User: Here are a minibinder and its target, the bacterial cell division protein ZapA.

Target: MSEPKRVDVEILGQRYAIRSAAPPDYVRQLVDYLERRVKEIRGEAAGQDPGKFLVLAALDITDELFRLRDDRTRSDGDASARVGALLRLLESVVPPR

Starting design: NPGEEEEEEEERRRRLNYFIAGALKVLGAANGVPLEVEPEVLFEPEEDPEVRMIARAFDELAELLAEVVAAQ

Predicted starting complex, target first:
């Protein structure tokens, strides 16, 4: 098991320390991706709580994961159902669109 | 009231920290790369019930995604 590495990043004007066994460059790529998704959503939802943009980004990421897995695997309903319930909960705190 | 403005700003920063940590966990889990946000970045537990519910939902979602990724 690789030792976790510390990566210092800035996200939406705030500083964070992230620990992961993955290479720091890969962690930075993930952070860059998240920030891009949030900024894209934020521009469409001006005037709303920044935290809700992060919920929308997480929903997009999760939806993409499940689309990719549905293409590659046969039915696996139990885990998918539980994830769906959590996604509906998160959607309930986000304005339409 | 200057005190109200400072409290409102601090609440906004706390909420943002919880949401960013949650979204990072989801992103990492979806990519099979566990990410841990250092504890000193997270403030005291959020008192807003909605934010607590959202933070918990992020944590549960990340755990389930990690199980899905590991299983396949």
């Amino acid at each position: 098991m690789s030792e976790p590495k510390r990566v210092d990043v800035e996200i939406l004007g705030q500083r964070y320390a992230i620990r992961s066994a993955a290479p720091p460059d890969y962690v930075r790529q993930l952070v860059d991706y998240l920030e891009r998704r949030v900024k894209e959503i934020r521009g469409e939802a001006a005037g709303q709580d920044p935290g809700k943009f992060l919920v929308l980004a997480a929903l997009d990421i999760t939806d993409e994961l499940f689309r990719l897995r549905d293409d590659r695997t046969r039915s696996d309903g139990d885990a998918s159902a539980r994830v769906g319930a959590l996604l509906r909960l998160l959607e309930s705190v986000v304005p339409p669109r | 009231n200057p005190g109200e403005e400072e409290e409102e700003e601090e609440e906004r920063r706390r909420r943002l920290n919880y949401f960013i940590a949650g979204a990072l966990k989801v992103l990492g889990a979806a990519n099979g790369v566990p990410l841990e946000v250092e504890p000193e970045v997270l403030f005291e537990p959020e008192e807003d019930p909605e934010v607590r519910m959202i933070a918990r939902a992020f944590d549960e979602l990340a755990e389930l995604l990690a199980e899905v990724v590991a299983a396949q």

How does the binder sit?

Expert: Its first helix lays F19, I20, A23, L24 and L27 across a hydrophobic patch that includes target I11, L34 and L54. A short strand, E36 to E38, pairs with the target's strand at A17 and R19. The second helix sets F58, L61, L64 and L65 against the target's helices. All structures and binding changes here are computed predictions, not laboratory measurements.

User: Binder I54, in the second helix, touches target V93. What does I54V do to affinity?

Expert: Nothing meaningful; predicted affinity holds steady. Valine still reaches target V93, so the extra carbon seems dispensable. The starting sequence remains the working design.

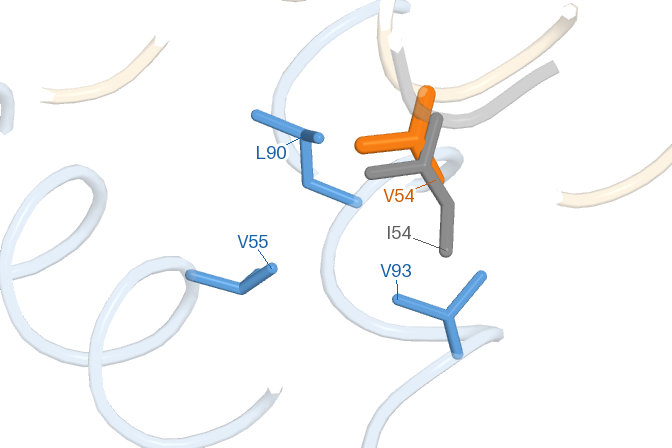
I54V near target V55, L90 and V93, with the old side chain gray, the new one orange and target residues blue. Here and below, any dashes link polar atoms that lie close in one sampled model; some don't hold up in repeat predictions, and the text doesn't count them.

User: Binder F19 rests on target G51 and L54, L24 meets target I11 and L34, and loop residue E40 has no consistent partner. Does F19V/L24S/E40K reduce affinity?

Expert: Yes, predicted affinity falls, and the variant is dropped. No reliable binding arrangement emerges. Shrinking two hydrophobic side chains may leave the patch poorly covered, but no single mutation can be blamed.

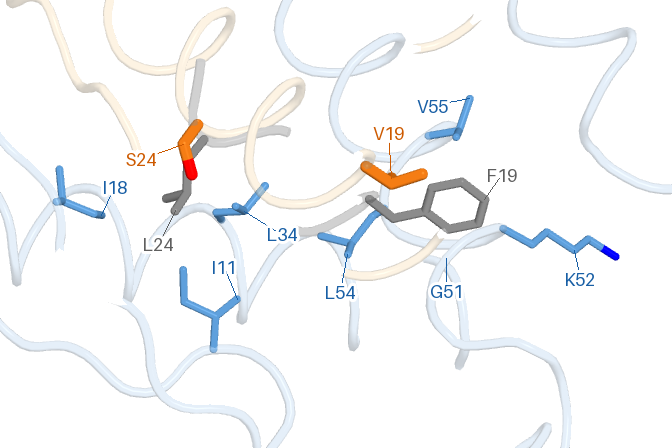
F19V and L24S near target I11, L34, G51 and L54.

User: Binder A23 faces target L34 and L54. If A23V were adopted, would it be worth keeping?

Expert: Not especially; modelled binding barely changes. Valine keeps these partners, while binder V26 loses target A58. A little more bulk apparently fits without helping, so alanine stays.

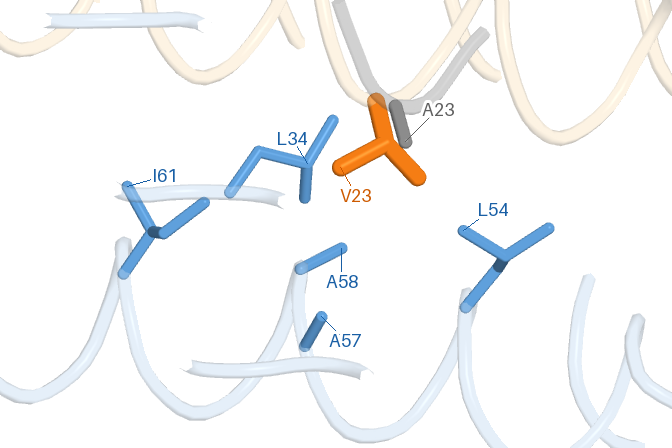
A23V near target L34, L54 and A58.

User: Binder E36 forms a backbone hydrogen bond with target R19. What does E36M do?

Expert: Predicted affinity stays level, so E36 remains. Methionine keeps the bond and leans against target R19, while binder V33 loses target A22. Strand pairing uses the backbone, which probably explains the tolerance.

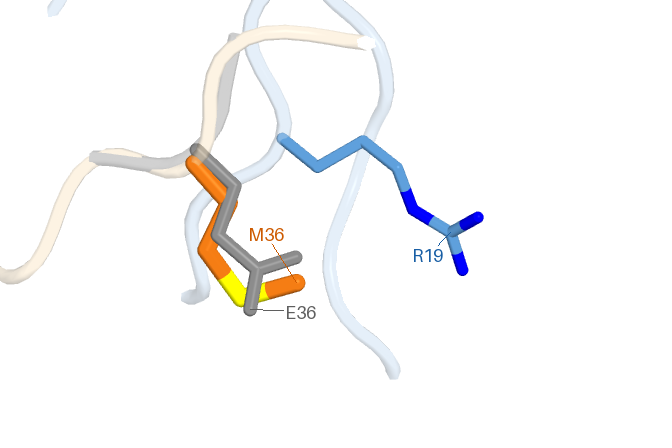
E36M beside target R19.

User: Binder F58, in the second helix, contacts target V55 and A58. Does F58M reduce affinity?

Expert: No, predicted affinity increases, and F58M enters the working design. Methionine keeps target V55 and exchanges target A58 for L90. Its flexible chain may fit between these target helices more comfortably than a rigid ring.

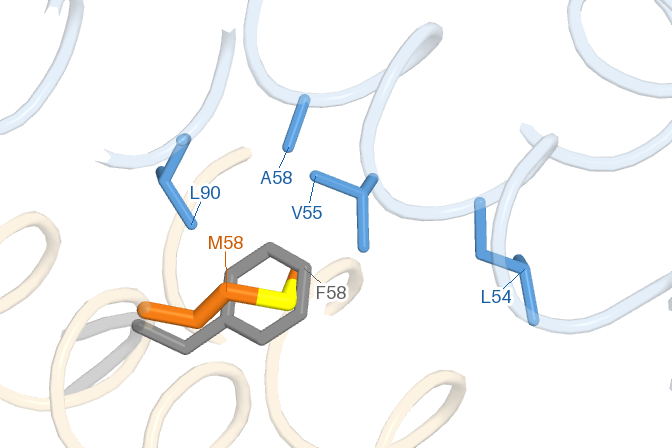
F58M among target V55, A58 and L90.

User: Binder loop residue V33 meets target A22 and Y26, I54 touches target V93, and E67 grazes target A79. Would V33A/I54F/E67P be worth keeping?

Expert: No, modelled binding declines. Alanine only brushes the target, phenylalanine switches to target V55, and proline has no lasting partner. Binder L35 and E38 gain contacts, but the first helix loses some. Reduced loop packing, the bulkier ring or proline disrupting the second helix could each contribute.

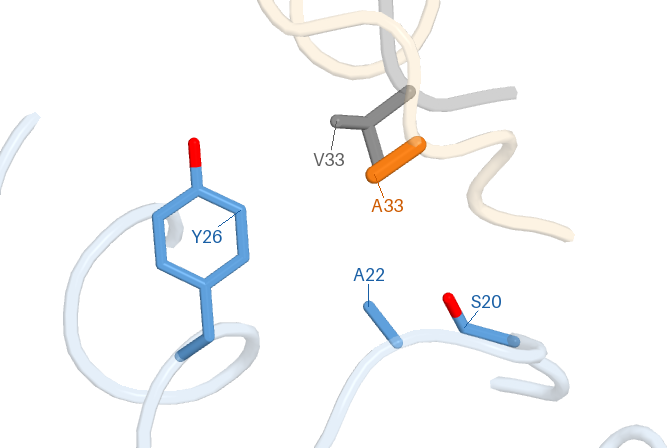
V33A near target S20, A22 and Y26.

User: Binder A30 skims target I61 and L65, P39 rests on target Y16, and L61 contacts target V83, L86 and L87. What does A30F/P39Q/L61F do to affinity?

Expert: It lowers predicted affinity sharply, leaving no dependable model of the complex, so the variant is discarded. The new rings may crowd the target's helices, and losing proline may alter the strand; these effects cannot be separated.

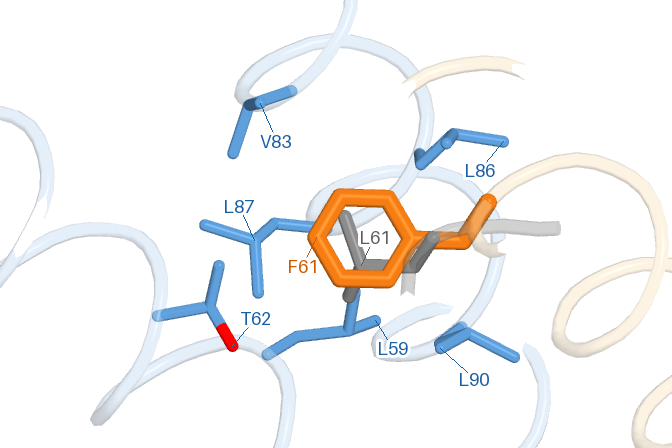
L61F near target T62, V83, L86 and L87.

User: Binder E36 pairs with target R19, E50 now forms a salt bridge with target K52, and L61 meets target V83, L86 and L87. Does E36W/E50L/L61Q reduce affinity?

Expert: Yes, computed affinity decreases, and the working design stands. Tryptophan keeps the backbone bond and lies along target R19, while leucine trades the salt bridge for target V93. Glutamine hydrogen-bonds to target T62 but gives up the hydrophobic contacts. A polar group in that greasy site is a plausible cause, though it isn't tested alone.

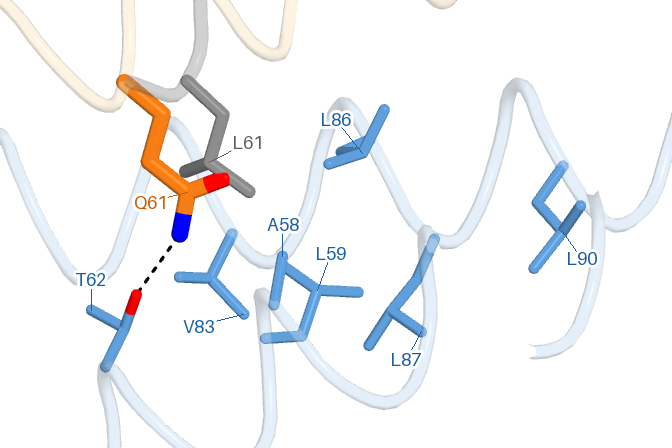
L61Q near target T62, V83, L86 and L87.

User: Binder F19 lies against target G51 and L54. Would F19R be worth adopting?

Expert: Not especially; predicted binding is about the same, so F19 stays. Arginine keeps those partners, adds target V55 and hydrogen-bonds to the backbone of target G51, while other first-helix contacts slip. Its long hydrocarbon stem may substitute for the ring.

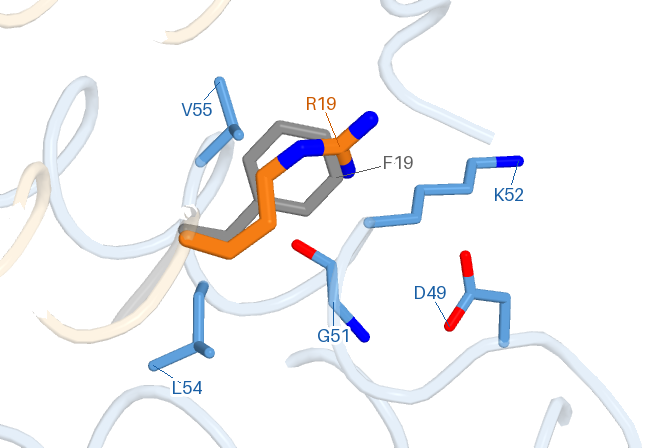
F19R near target G51, L54 and V55.

User: Binder E38 bonds through its backbone to target A17. What does E38Q do?

Expert: Little; modelled affinity holds, and E38 is retained. Glutamine preserves the pairing and hydrogen-bonds to target R19, suggesting that a negative charge is optional here.

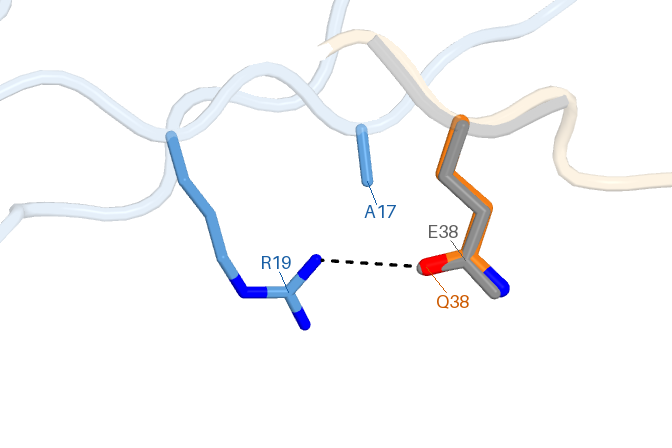
E38Q beside target A17 and R19.

User: Binder A23 faces target L34 and L54, P39 touches target Y16, and V69, late in the second helix, meets target L65. Does A23F/P39F/V69I reduce affinity?

Expert: Yes, predicted affinity drops steeply, with no trustworthy placement of the binder, and the variant is set aside. A site that accepts valine at binder position 23 may lack room for phenylalanine. However, both variants replacing P39 fare badly, so that loss is another suspect.

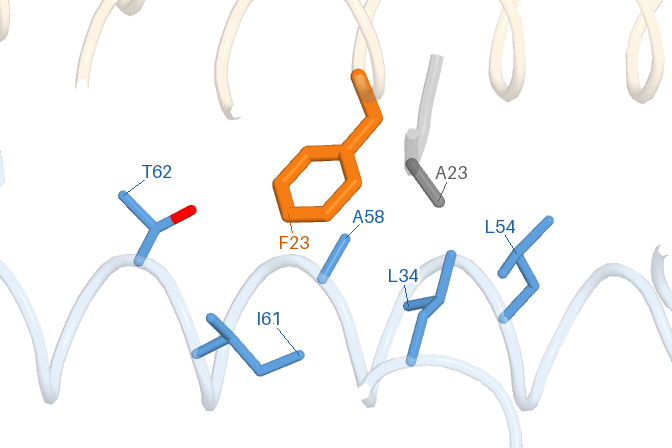
A23F near target L34, L54, A58 and I61.

User: Binder I20 contacts target I11, L12, Y16 and L54. Would I20W be worth keeping?

Expert: Not especially; computed binding hardly moves. Tryptophan loses target Y16 and reaches target L34 and E35, while binder L24 loses target I11. The ring seems to redistribute contacts without a net benefit.

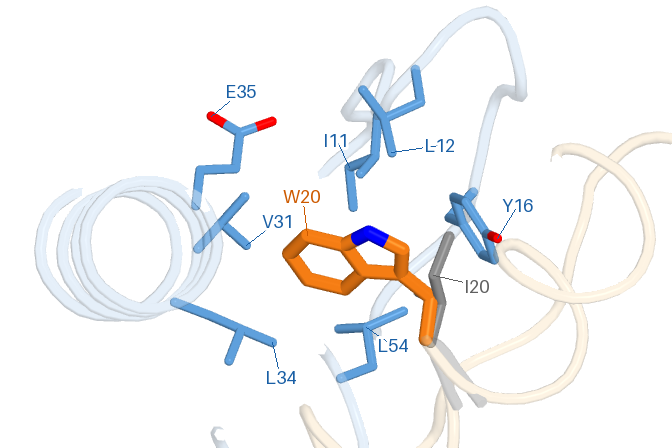
I20W among target I11, Y16, L34, E35 and L54.

User: Binder E36 pairs with target R19, A57 touches target L90, and M58 meets target V55 and L90. What does E36M/A57P/M58Q do?

Expert: It greatly lowers predicted affinity and is dropped. The complex can no longer be modelled reliably. Since E36M alone is neutral in the starting design, suspicion falls on a mid-helix proline, a polar glutamine in a hydrophobic site, or both.

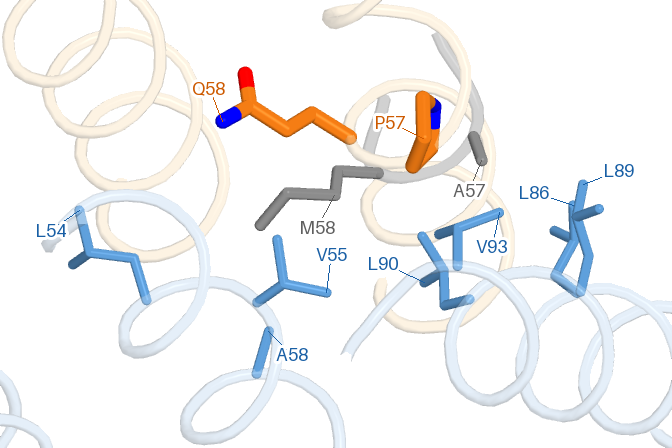
M58Q and A57P near target V55 and L90, with the variant overlaid on the earlier design's pose.

User: Binder E50, in the second helix, forms a salt bridge with target K52. Does E50T reduce affinity?

Expert: No, predicted affinity seems steady, and E50 stays. Threonine finds no regular partner, while binder I54 gains target L90. The salt bridge appears expendable, perhaps because water competes for its charges.

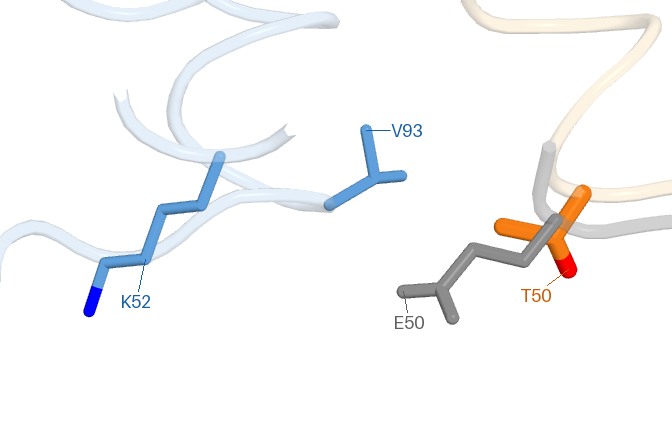
E50T near target K52 and V93.

User: Binder P34, in the loop before the strand, has a backbone hydrogen bond to target S20. Would P34R be worth keeping?

Expert: Yes, modelled binding improves, and P34R joins the working design. Arginine keeps that bond and adds no contact itself. Farther away, binder R13 bonds to target Q14 and binder N17 settles against target Y16. Local contacts don't explain the gain; removing proline may let the loop adjust.

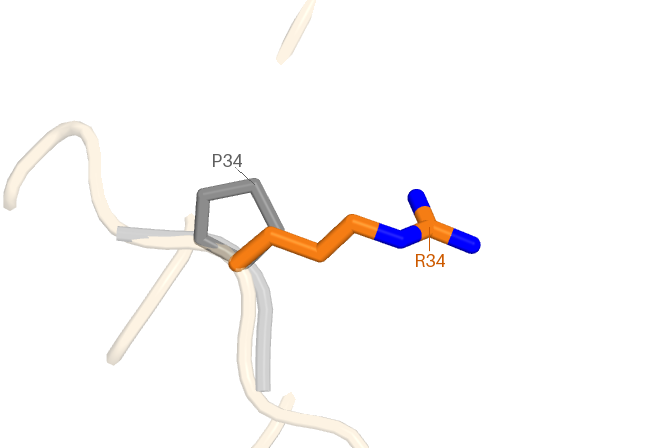
P34R, with no target residue close enough to be drawn.

User: Binder N17 hydrogen-bonds to target Q14 and Y16, and I20 touches target I11, L12, Y16 and L54. E40 now has a backbone bond and a salt bridge with target R15. What does N17Q/I20T/E40I do to affinity?

Expert: It raises predicted affinity, and all three mutations enter the working design. Glutamine keeps its bond to target Q14 and still touches target Y16. Threonine loses target L12 but hydrogen-bonds to target Y16. Isoleucine gives up the salt bridge, keeps the backbone bond and spreads across target D8, R15, Y16 and A17. Broader coverage of the target's strands may help, but the credit cannot be divided.

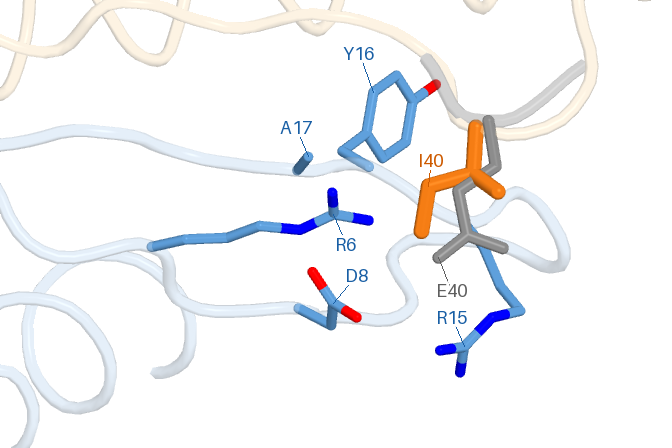
E40I near target D8, R15, Y16 and A17.

User: Binder R12, in the first helix, bonds to the backbone of target Q48 and touches target P50. Does R12E reduce affinity?

Expert: No, predicted affinity is essentially unchanged, and R12 stays. Glutamate only grazes target D49 and P50, so arginine's contacts probably contribute little.

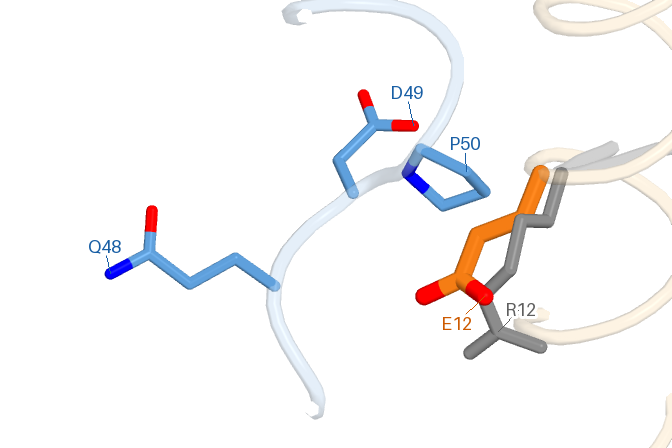
R12E near target Q48, D49 and P50.

User: Which design is best overall, and what does this target want?

Expert: The best carries N17Q/I20T/P34R/E40I/F58M and is predicted to bind far better than the start, with a confidently modelled interface.

Final design: NPGEEEEEEEERRRRLQYFTAGALKVLGAANGVRLEVEPIVLFEPEEDPEVRMIARAMDELAELLAEVVAAQ

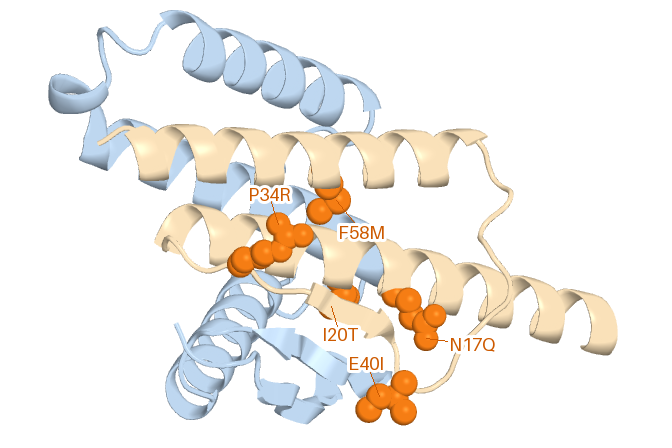
The final complex, with the target pale blue, the binder pale orange and side chains that differ from the start as orange spheres.

The predictions favor hydrophobic contact from both binder helices, alongside a paired strand. In the first helix, they suggest a small residue at 23 and leucines at 24 and 27 against target L34, though 27 is never varied. Binder position 19 accepts phenylalanine or arginine, and 20 accommodates side chains from threonine to tryptophan.

The binder's strand relies on backbone bonds to target R15, A17 and R19, leaving some freedom at 36 and 38. The favored design has arginine at 34, proline at 39 and isoleucine at 40. In the second helix, the predictions prefer methionine at 58 against target V55 and L90, and aliphatic residues at 61, 64 and 65 against the surface around target T62, F66 and V83. The charges at binder 12, 38 and 50 seem optional.

On the weaker evidence of combined mutations, the predictions discourage prolines in the second helix, glutamine at binder 58 or 61, phenylalanine at 23, 30, 54 or 61, replacing P39, and shrinking F19 and L24 together.